Nanobody design against a DUF4224 domain-containing protein

The target is a DUF4224 domain-containing protein from Chitiniphilus shinanonensis, and the sequence used here may be a single domain of it. The site is a mostly helical surface, with some adjoining loop, that mixes hydrophobic and charged side chains.

Target sequence: MIRLDRERLREITGLQQRGAQVRWFKRHFGVELPCDQAGPILTEQAFEALVNKRCGIFAGAEGVQSARPRVHPRSR

Starting nanobody: QVQLVESGGGLVQPGGRLRLSCAASGFTHIILLVQWYRQSPGTERELVAAILMLSGSTDYGDSVKGRFTISRDNAKTTVYLEMNSLKPEDTATYYCSAFVPPDQYWGRGTQVTVSS

Computed backbone of the complex, before any changes:
């Protein structure tokens, strides 16, 4: 519902520039977001749907099926 | 650097209650998702509960729904799993994980044993 503001986008991406933020979302979530003067246009609800789809945990889009990738504290 | 530490496991009788904790430290970026998994010897790992850290939205596996509750502290550095009405079938090593794109981090696990 509520659009992610500049501060929240900075916290999520770790980046200040809106162009870099757009590239970040494409790199990590495979989406090309529209952008205005305040940055990528994305609501908190839509962003959490992307997280859900990436990790496969909430069945709103599709169910969770994956086994855990690793036991170590390290990721791929 | 980054670390997830589970605690609160132990031995409990059927019908008992435990509270697991997952303490996060050393993370420089926001954690977007925390999940609890469990695994018994000879079985596949099972997703137990998840919390989306921005909204606080939660979800649960069917086998634990209504008995387990995932939550987080105000500082969002510790995530809890309240386990009520425990059954012998809940016996497993419980792991927490944290998603910080592109990476997923795992703790070493804590043992929960439900036995008379």
């Amino acid at each position: 519902m509520i659009r992610l503001d500049r501060e929240r986008l900075r916290e999520i991406t770790g980046l200040q520039q809106r162009g870099a933020q757009v590239r970040w979302f494409k790199r990590h979530f495979g989406v090309e977001l529209p952008c205005d003067q305040a940055g990528p246009i994305l609501t908190e609800q839509a962003f959490e749907a992307l997280v859900n789809k990436r990790c496969g945990i909430f069945a709103g889009a599709e169910g969770v099926q994956s086994a855990r990738p690793r036991v170590h504290p390290r990721s791929r | 650097q980054v670390q997830l530490v589970e605690s609160g496991g132990g031995l409990v009788q059927p019908g008992g209650r435990l509270r697991l904790s997952c303490a996060a430290s050393g993370f420089t970026h926001i954690i977007l998702l925390v999940q609890w998994y469990r695994q018994s010897p000879g079985t596949e790992r099972e997703l137990v509960a998840a919390i989306l850290m921005l909204s606080g939205s939660t979800d649960y596996g069917d086998s634990v729904k209504g008995r387990f509750t995932i939550s987080r502290d105000n500082a969002k550095t510790t995530v809890y799993l309240e386990m009520n009405s425990l059954k012998p079938e809940d016996t497993a090593t419980y792991y927490c994980s944290a998603f910080v794109p592109p990476d997923q981090y795992w703790g070493r696990g804590t043992q929960v044993t439900v036995s008379s």

Every structure and every statement about binding here comes from computation, with no experimental measurement behind it. Residues are numbered sequentially along each chain, rather than by an antibody scheme.

In the starting model, the binder's CDR1 sets I30 against target E11, while L32 and L33 cover the target's hydrophobic F47, V51, C55 and I57. In CDR2, L52, L54 and S55 gather around target E44 and E48, and D59 lies against target F58. In CDR3, F99 meets target V51, R54 and C55, and P101 and P102 rest on a cluster formed by target W24, H28 and F29. Each round makes its replacements in the best design so far and is judged against it.

Round 1 makes L32->E in CDR1, and predicted binding is improved. The leucine lies against target F47 and V51. The glutamate keeps the F47 contact and forms a salt bridge with target R8, which probably outweighs the cost of sitting near the like charge of target E44. The pose shifts: binder I30 gains a backbone hydrogen bond to target E11, binder L52 reaches target N52, and binder L54 draws away from target R8 and F47. E32 is carried forward.

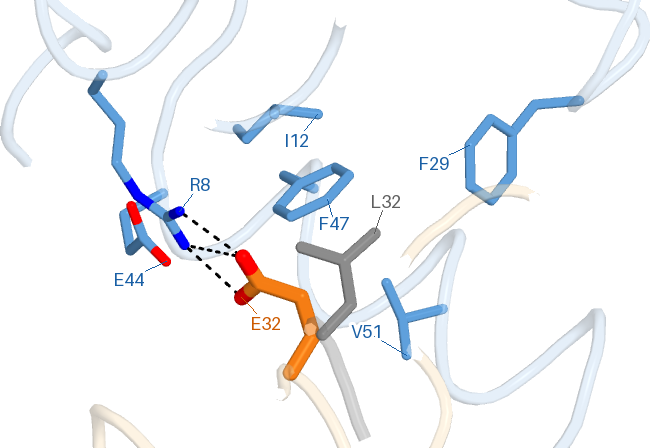
L32->E beside target R8, E44, F47 and V51, with the old side chain in gray, the new one in orange and target residues in blue. These views use one predicted model apiece and draw its polar contacts as dashes; some don't hold up in repeat predictions, and the text doesn't count them.

Round 2 tries S57->R in CDR2, which leaves predicted binding about unchanged. The serine has no steady partner, whereas the arginine forms a salt bridge with target E48. As the pose adjusts, binder L33 gains contact with target I57 and binder L52 loses target N52. The new charge pair may only just repay the cost of shedding water and ordering a long side chain. The replacement is not kept.

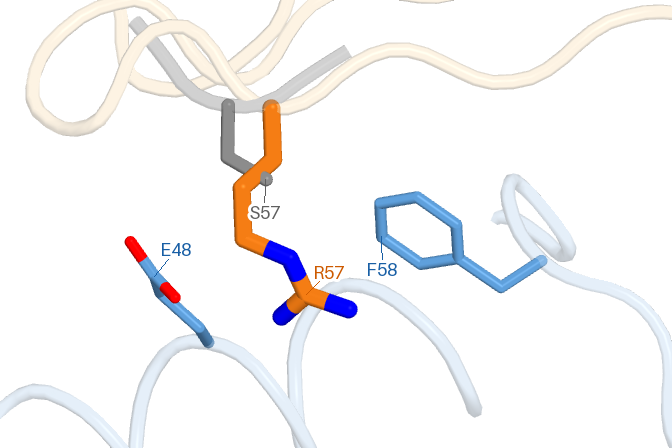
S57->R with target E48 and F58.

In round 3, D59->A/P101->W/P102->N ranks far lower. Beforehand, D59 in CDR2 touches target F58, while in CDR3 P101 rests on target W24 and F29, and P102 meets target H28 and makes a backbone hydrogen bond to target R54. The variant cannot be placed reliably on the target, so its contacts are unknown. Removing both prolines may loosen CDR3, but the three replacements cannot be judged separately. All are discarded.

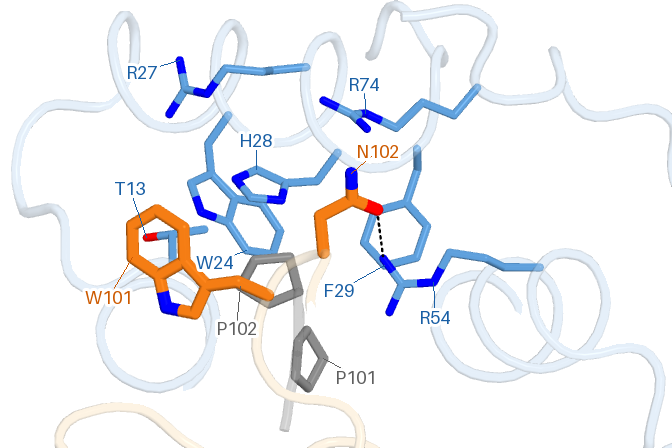
P101->W/P102->N with target W24, H28, F29 and R54.

Round 4 combines L52->N/Y105->H, and the modelled interaction gets much weaker. L52 in CDR2 lies along target E48 and N52, while Y105 in CDR3 has no lasting contact. No dependable pose emerges for the variant. Putting a small polar amide in place of a contacting leucine is the likelier cause, although an indirect effect of the histidine is possible. Neither is kept.

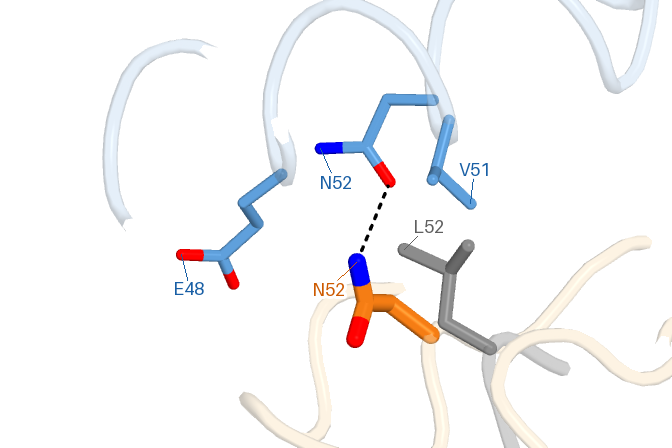
L52->N with target E48, V51 and N52.

Round 5, I30->W/D59->N, is predicted to be very damaging. I30 in CDR1 touches target E11 and makes a backbone hydrogen bond to it, and D59 in CDR2 sits against target F58. The new complex is too uncertain to show whether the bulk of tryptophan or the lost charge is responsible. The round 1 design remains the best so far.

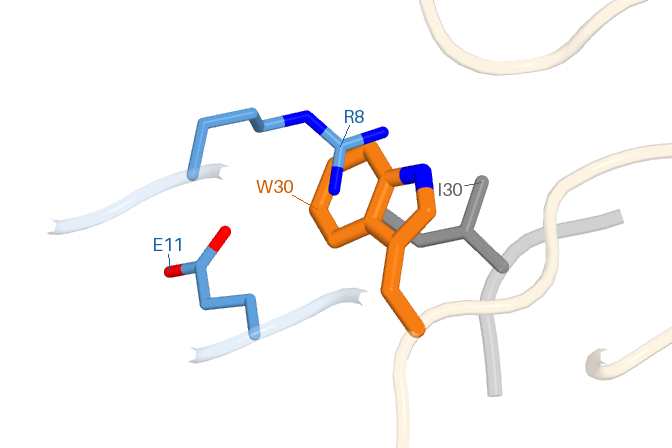
I30->W with target R8 and E11.

Round 6 introduces H29->R/L54->W, and the design ranks higher. In CDR1, H29 only grazes target E11, but the longer arginine donates a hydrogen bond to the backbone of target I12. In CDR2, L54 hardly reaches target R8 and E44, whereas the broad tryptophan ring lies against both. The pose shifts, giving up the hydrogen bond from binder I30 to target E11 and the contact of binder L52 with target N52. Each replacement turns a marginal contact into a steady one, so either or both could explain the gain. Both are carried forward.

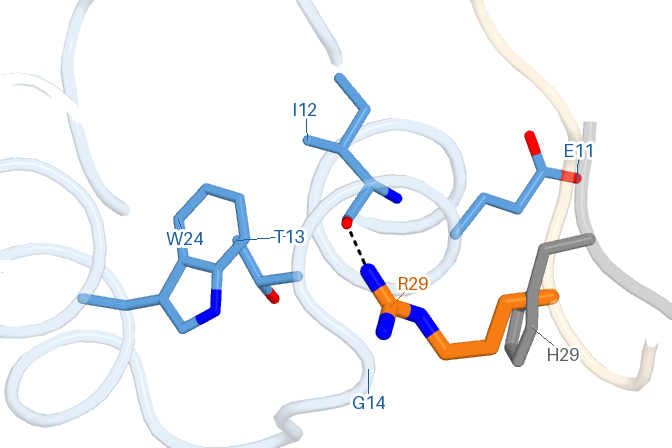
H29->R with target E11, I12, T13 and G14.

With P102->S in round 7, predicted binding is sharply reduced. This CDR3 proline sits against target H28 and makes a backbone hydrogen bond to target R54, and with serine the binder finds no trustworthy placement. As the only change, it shows that the position matters in its own right. The ring probably provides both a nonpolar face for the histidine and a restraint on the loop. P102 stays.

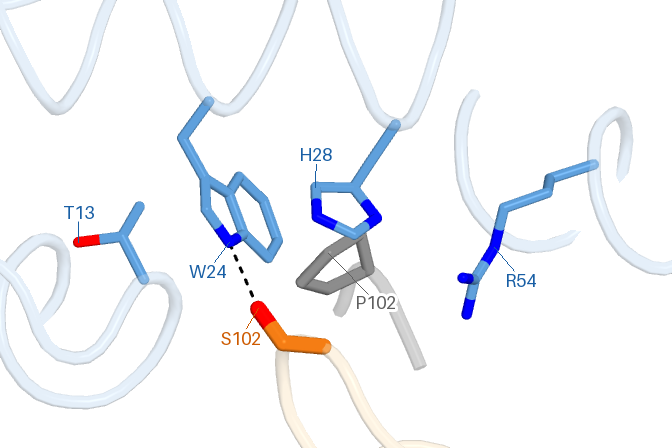
P102->S with target W24, H28 and R54.

Round 8 tests L33->M/P102->K, which ranks far lower. L33 in CDR1 normally covers target V51, C55 and I57, and P102 engages target H28 and R54, but the variant's contacts cannot be read with confidence. Given round 7, losing the proline could be enough to explain the drop, leaving the effect of methionine unknown. Both replacements are dropped.

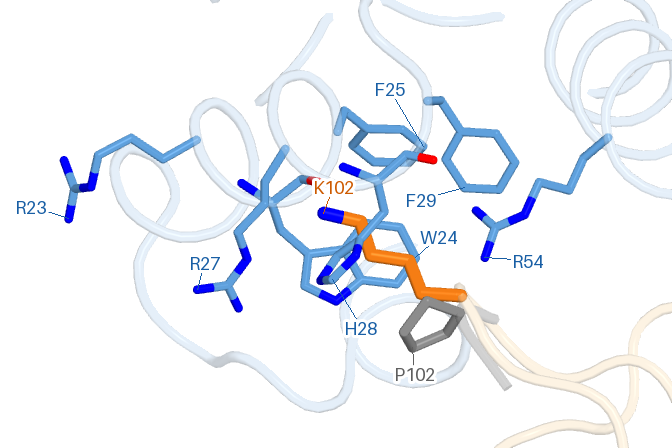
P102->K, laid onto the earlier design's pose, with target W24, H28, F29 and R54.

In round 9, I30->P in CDR1 is predicted to be advantageous. Proline touches target E11 just as isoleucine does, and over in CDR2, S55 gains a backbone hydrogen bond to target E48. The local contacts do not explain the gain, though proline may hold CDR1 in a suitable shape. P30 joins the best design so far.

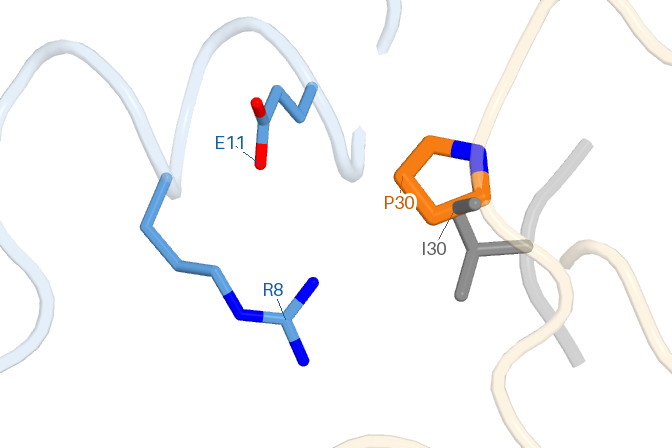
I30->P with target R8 and E11.

Round 10 makes R29->P/L52->Y/S55->N, and predicted binding is greatly reduced. Before the change, binder R29 hydrogen bonds to the backbone of target I12, while binder L52 touches target E48 and binder S55 hydrogen bonds to it. The variant has no reliable pose. Proline cannot donate the arginine's hydrogen bond, and the other replacements may disturb the fit around target E48, but none can be singled out. The set is rejected.

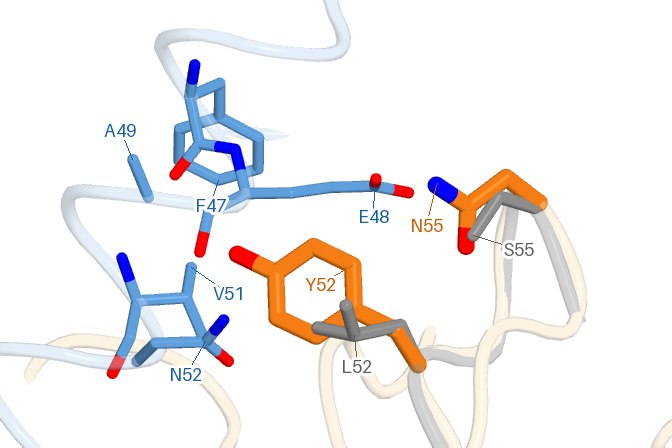
L52->Y/S55->N, superimposed on the earlier design's pose, with target F47, E48, V51 and N52.

Round 11 tries P30->K, and the modelled interaction becomes far weaker. Lysine still touches target E11 but forms no salt bridge with it, and binder S55 loses its backbone hydrogen bond to target E48. These modest changes do not fully explain so large a drop. Since isoleucine also serves here, a flexible, positive side chain near target R8 may be part of the trouble. P30 is retained.

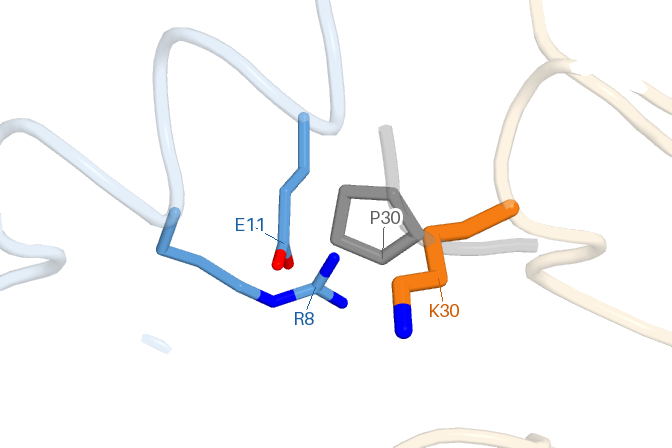
P30->K with target R8 and E11.

In round 12, L52->F/S57->R/Q104->K makes the modelled interaction stronger. In CDR2, L52 touches only target E48, whereas phenylalanine spreads across target E48, V51 and N52. R57 adds a salt bridge to target E48 that the serine lacks, although binder S55 loses its backbone hydrogen bond there. In CDR3, position 104 trades a glancing contact with target R74 for one with target C55. The wider aromatic coverage is a plausible source of the gain, since S57->R alone is neutral in round 2, but that comparison uses a different background. All three are carried forward.

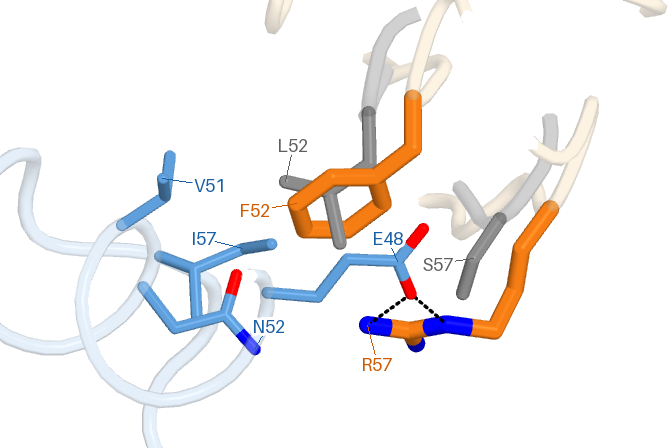
L52->F/S57->R with target E48, V51, N52 and I57.

Round 13, W54->F in CDR2, is predicted to be tolerated, ranking about the same. Phenylalanine lies against target R8 and E44 as tryptophan does, which suggests that the smaller ring offers enough surface. The best design so far keeps W54.

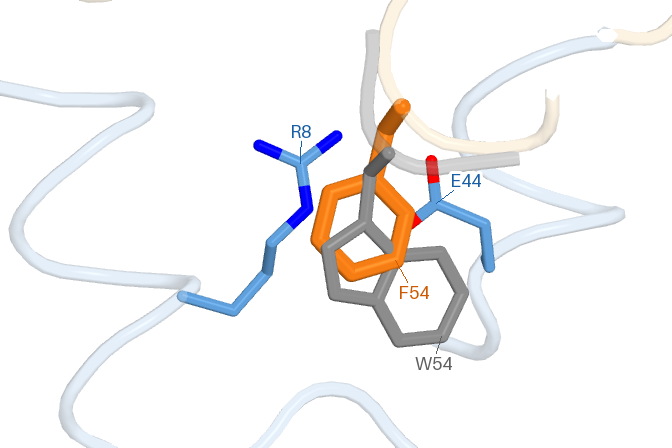
W54->F with target R8 and E44.

After S55->T in round 14, predicted binding is essentially unchanged. Threonine preserves this CDR2 position's hydrogen bond to target E48 and adds a contact with target E44. The shared hydroxyl seems to be the useful feature, with the extra methyl adding little. S55 stays.

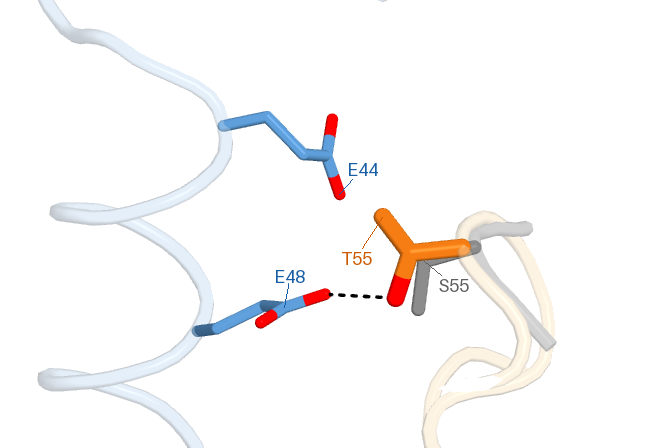
S55->T with target E44 and E48.

Round 15 combines E32->L/W54->F/D103->G and ranks far lower. Leucine in CDR1 touches target I12 and F47 but cannot make the glutamate's salt bridge with target R8. Binder F54 retains target R8 and loses E44, and G103 in CDR3 brushes target R54 where the aspartate has no steady partner. The pose shifts: binder R29 loses its hydrogen bond to target I12, binder P101 trades target F29 for H28, and binder K104 settles against target C55. The missing salt bridge is the leading suspect, and nothing is kept.

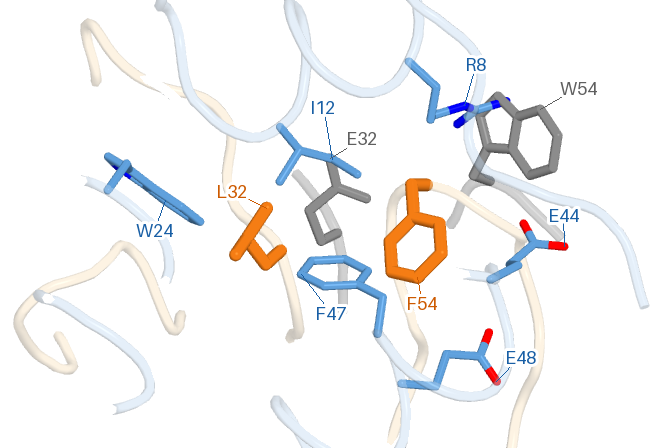
E32->L/W54->F with target R8, I12, E44 and F47.

Round 16 makes W54->F/D103->G, with predicted binding about unchanged. Binder F54 holds the tryptophan's contacts with target R8 and E44, and binder position 103 has no steady contact before or after. This variant differs from the previous one only in keeping E32, which ties the round 15 drop to E32->L in this background. With no gain, the pair is not adopted.

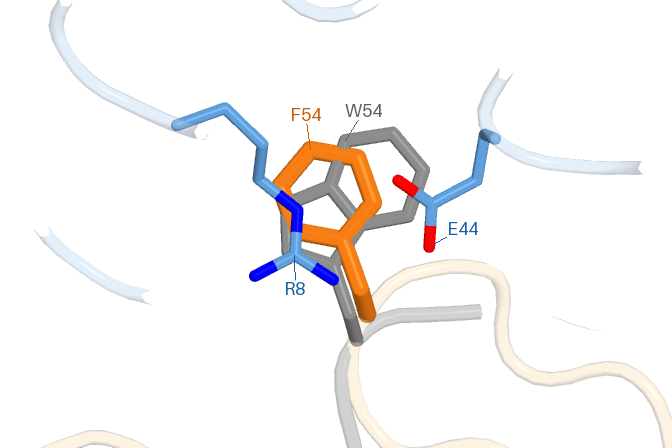
W54->F beside target R8 and E44.

The best design overall comes from round 12 and carries H29->R/I30->P/L32->E/L52->F/L54->W/S57->R/Q104->K. It ranks far higher than the start, and its interface is predicted with confidence.

Final nanobody: QVQLVESGGGLVQPGGRLRLSCAASGFTRPIELVQWYRQSPGTERELVAAIFMWSGRTDYGDSVKGRFTISRDNAKTTVYLEMNSLKPEDTATYYCSAFVPPDKYWGRGTQVTVSS

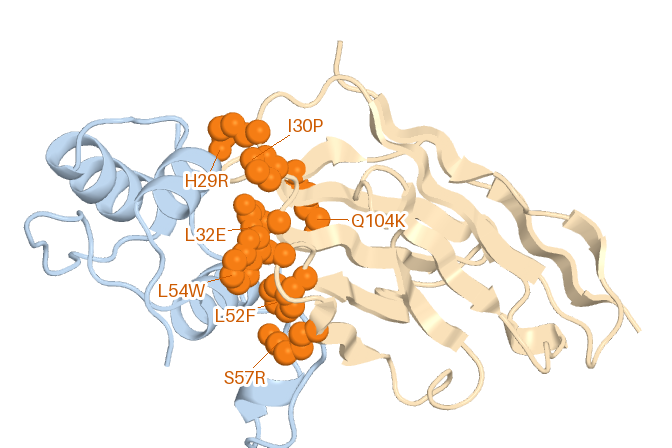
The whole final complex, with the target in pale blue, the binder in pale orange and side chains that differ from the start as orange spheres.

Against this target, the predictions favor a hydrophobic center with well-placed polar partners around it. In CDR1 they favor glutamate at 32 to pair with target R8, and proline at 30 beside target E11, each supported by a single replacement. Arginine at 29, reaching the target backbone, is favored jointly with a large aromatic at 54. In CDR2, that aromatic can be tryptophan or phenylalanine, lying on target R8 and E44, and position 55 takes serine or threonine to hydrogen bond with target E48. Phenylalanine at 52 and arginine at 57 also surround target E48, though their benefit appears only in a combined change.

Binder L33 and F99 cover target V51 and C55, and binder L47 and D59 meet the target's loop around F58, but none of these is tested alone. The predictions favor keeping the CDR3 prolines against target W24, H28 and F29, with the clearest evidence for P102. They argue against serine at binder position 102, lysine at 30 and a return to leucine at 32, and they give no reason to expect that an added contact or salt bridge will always help.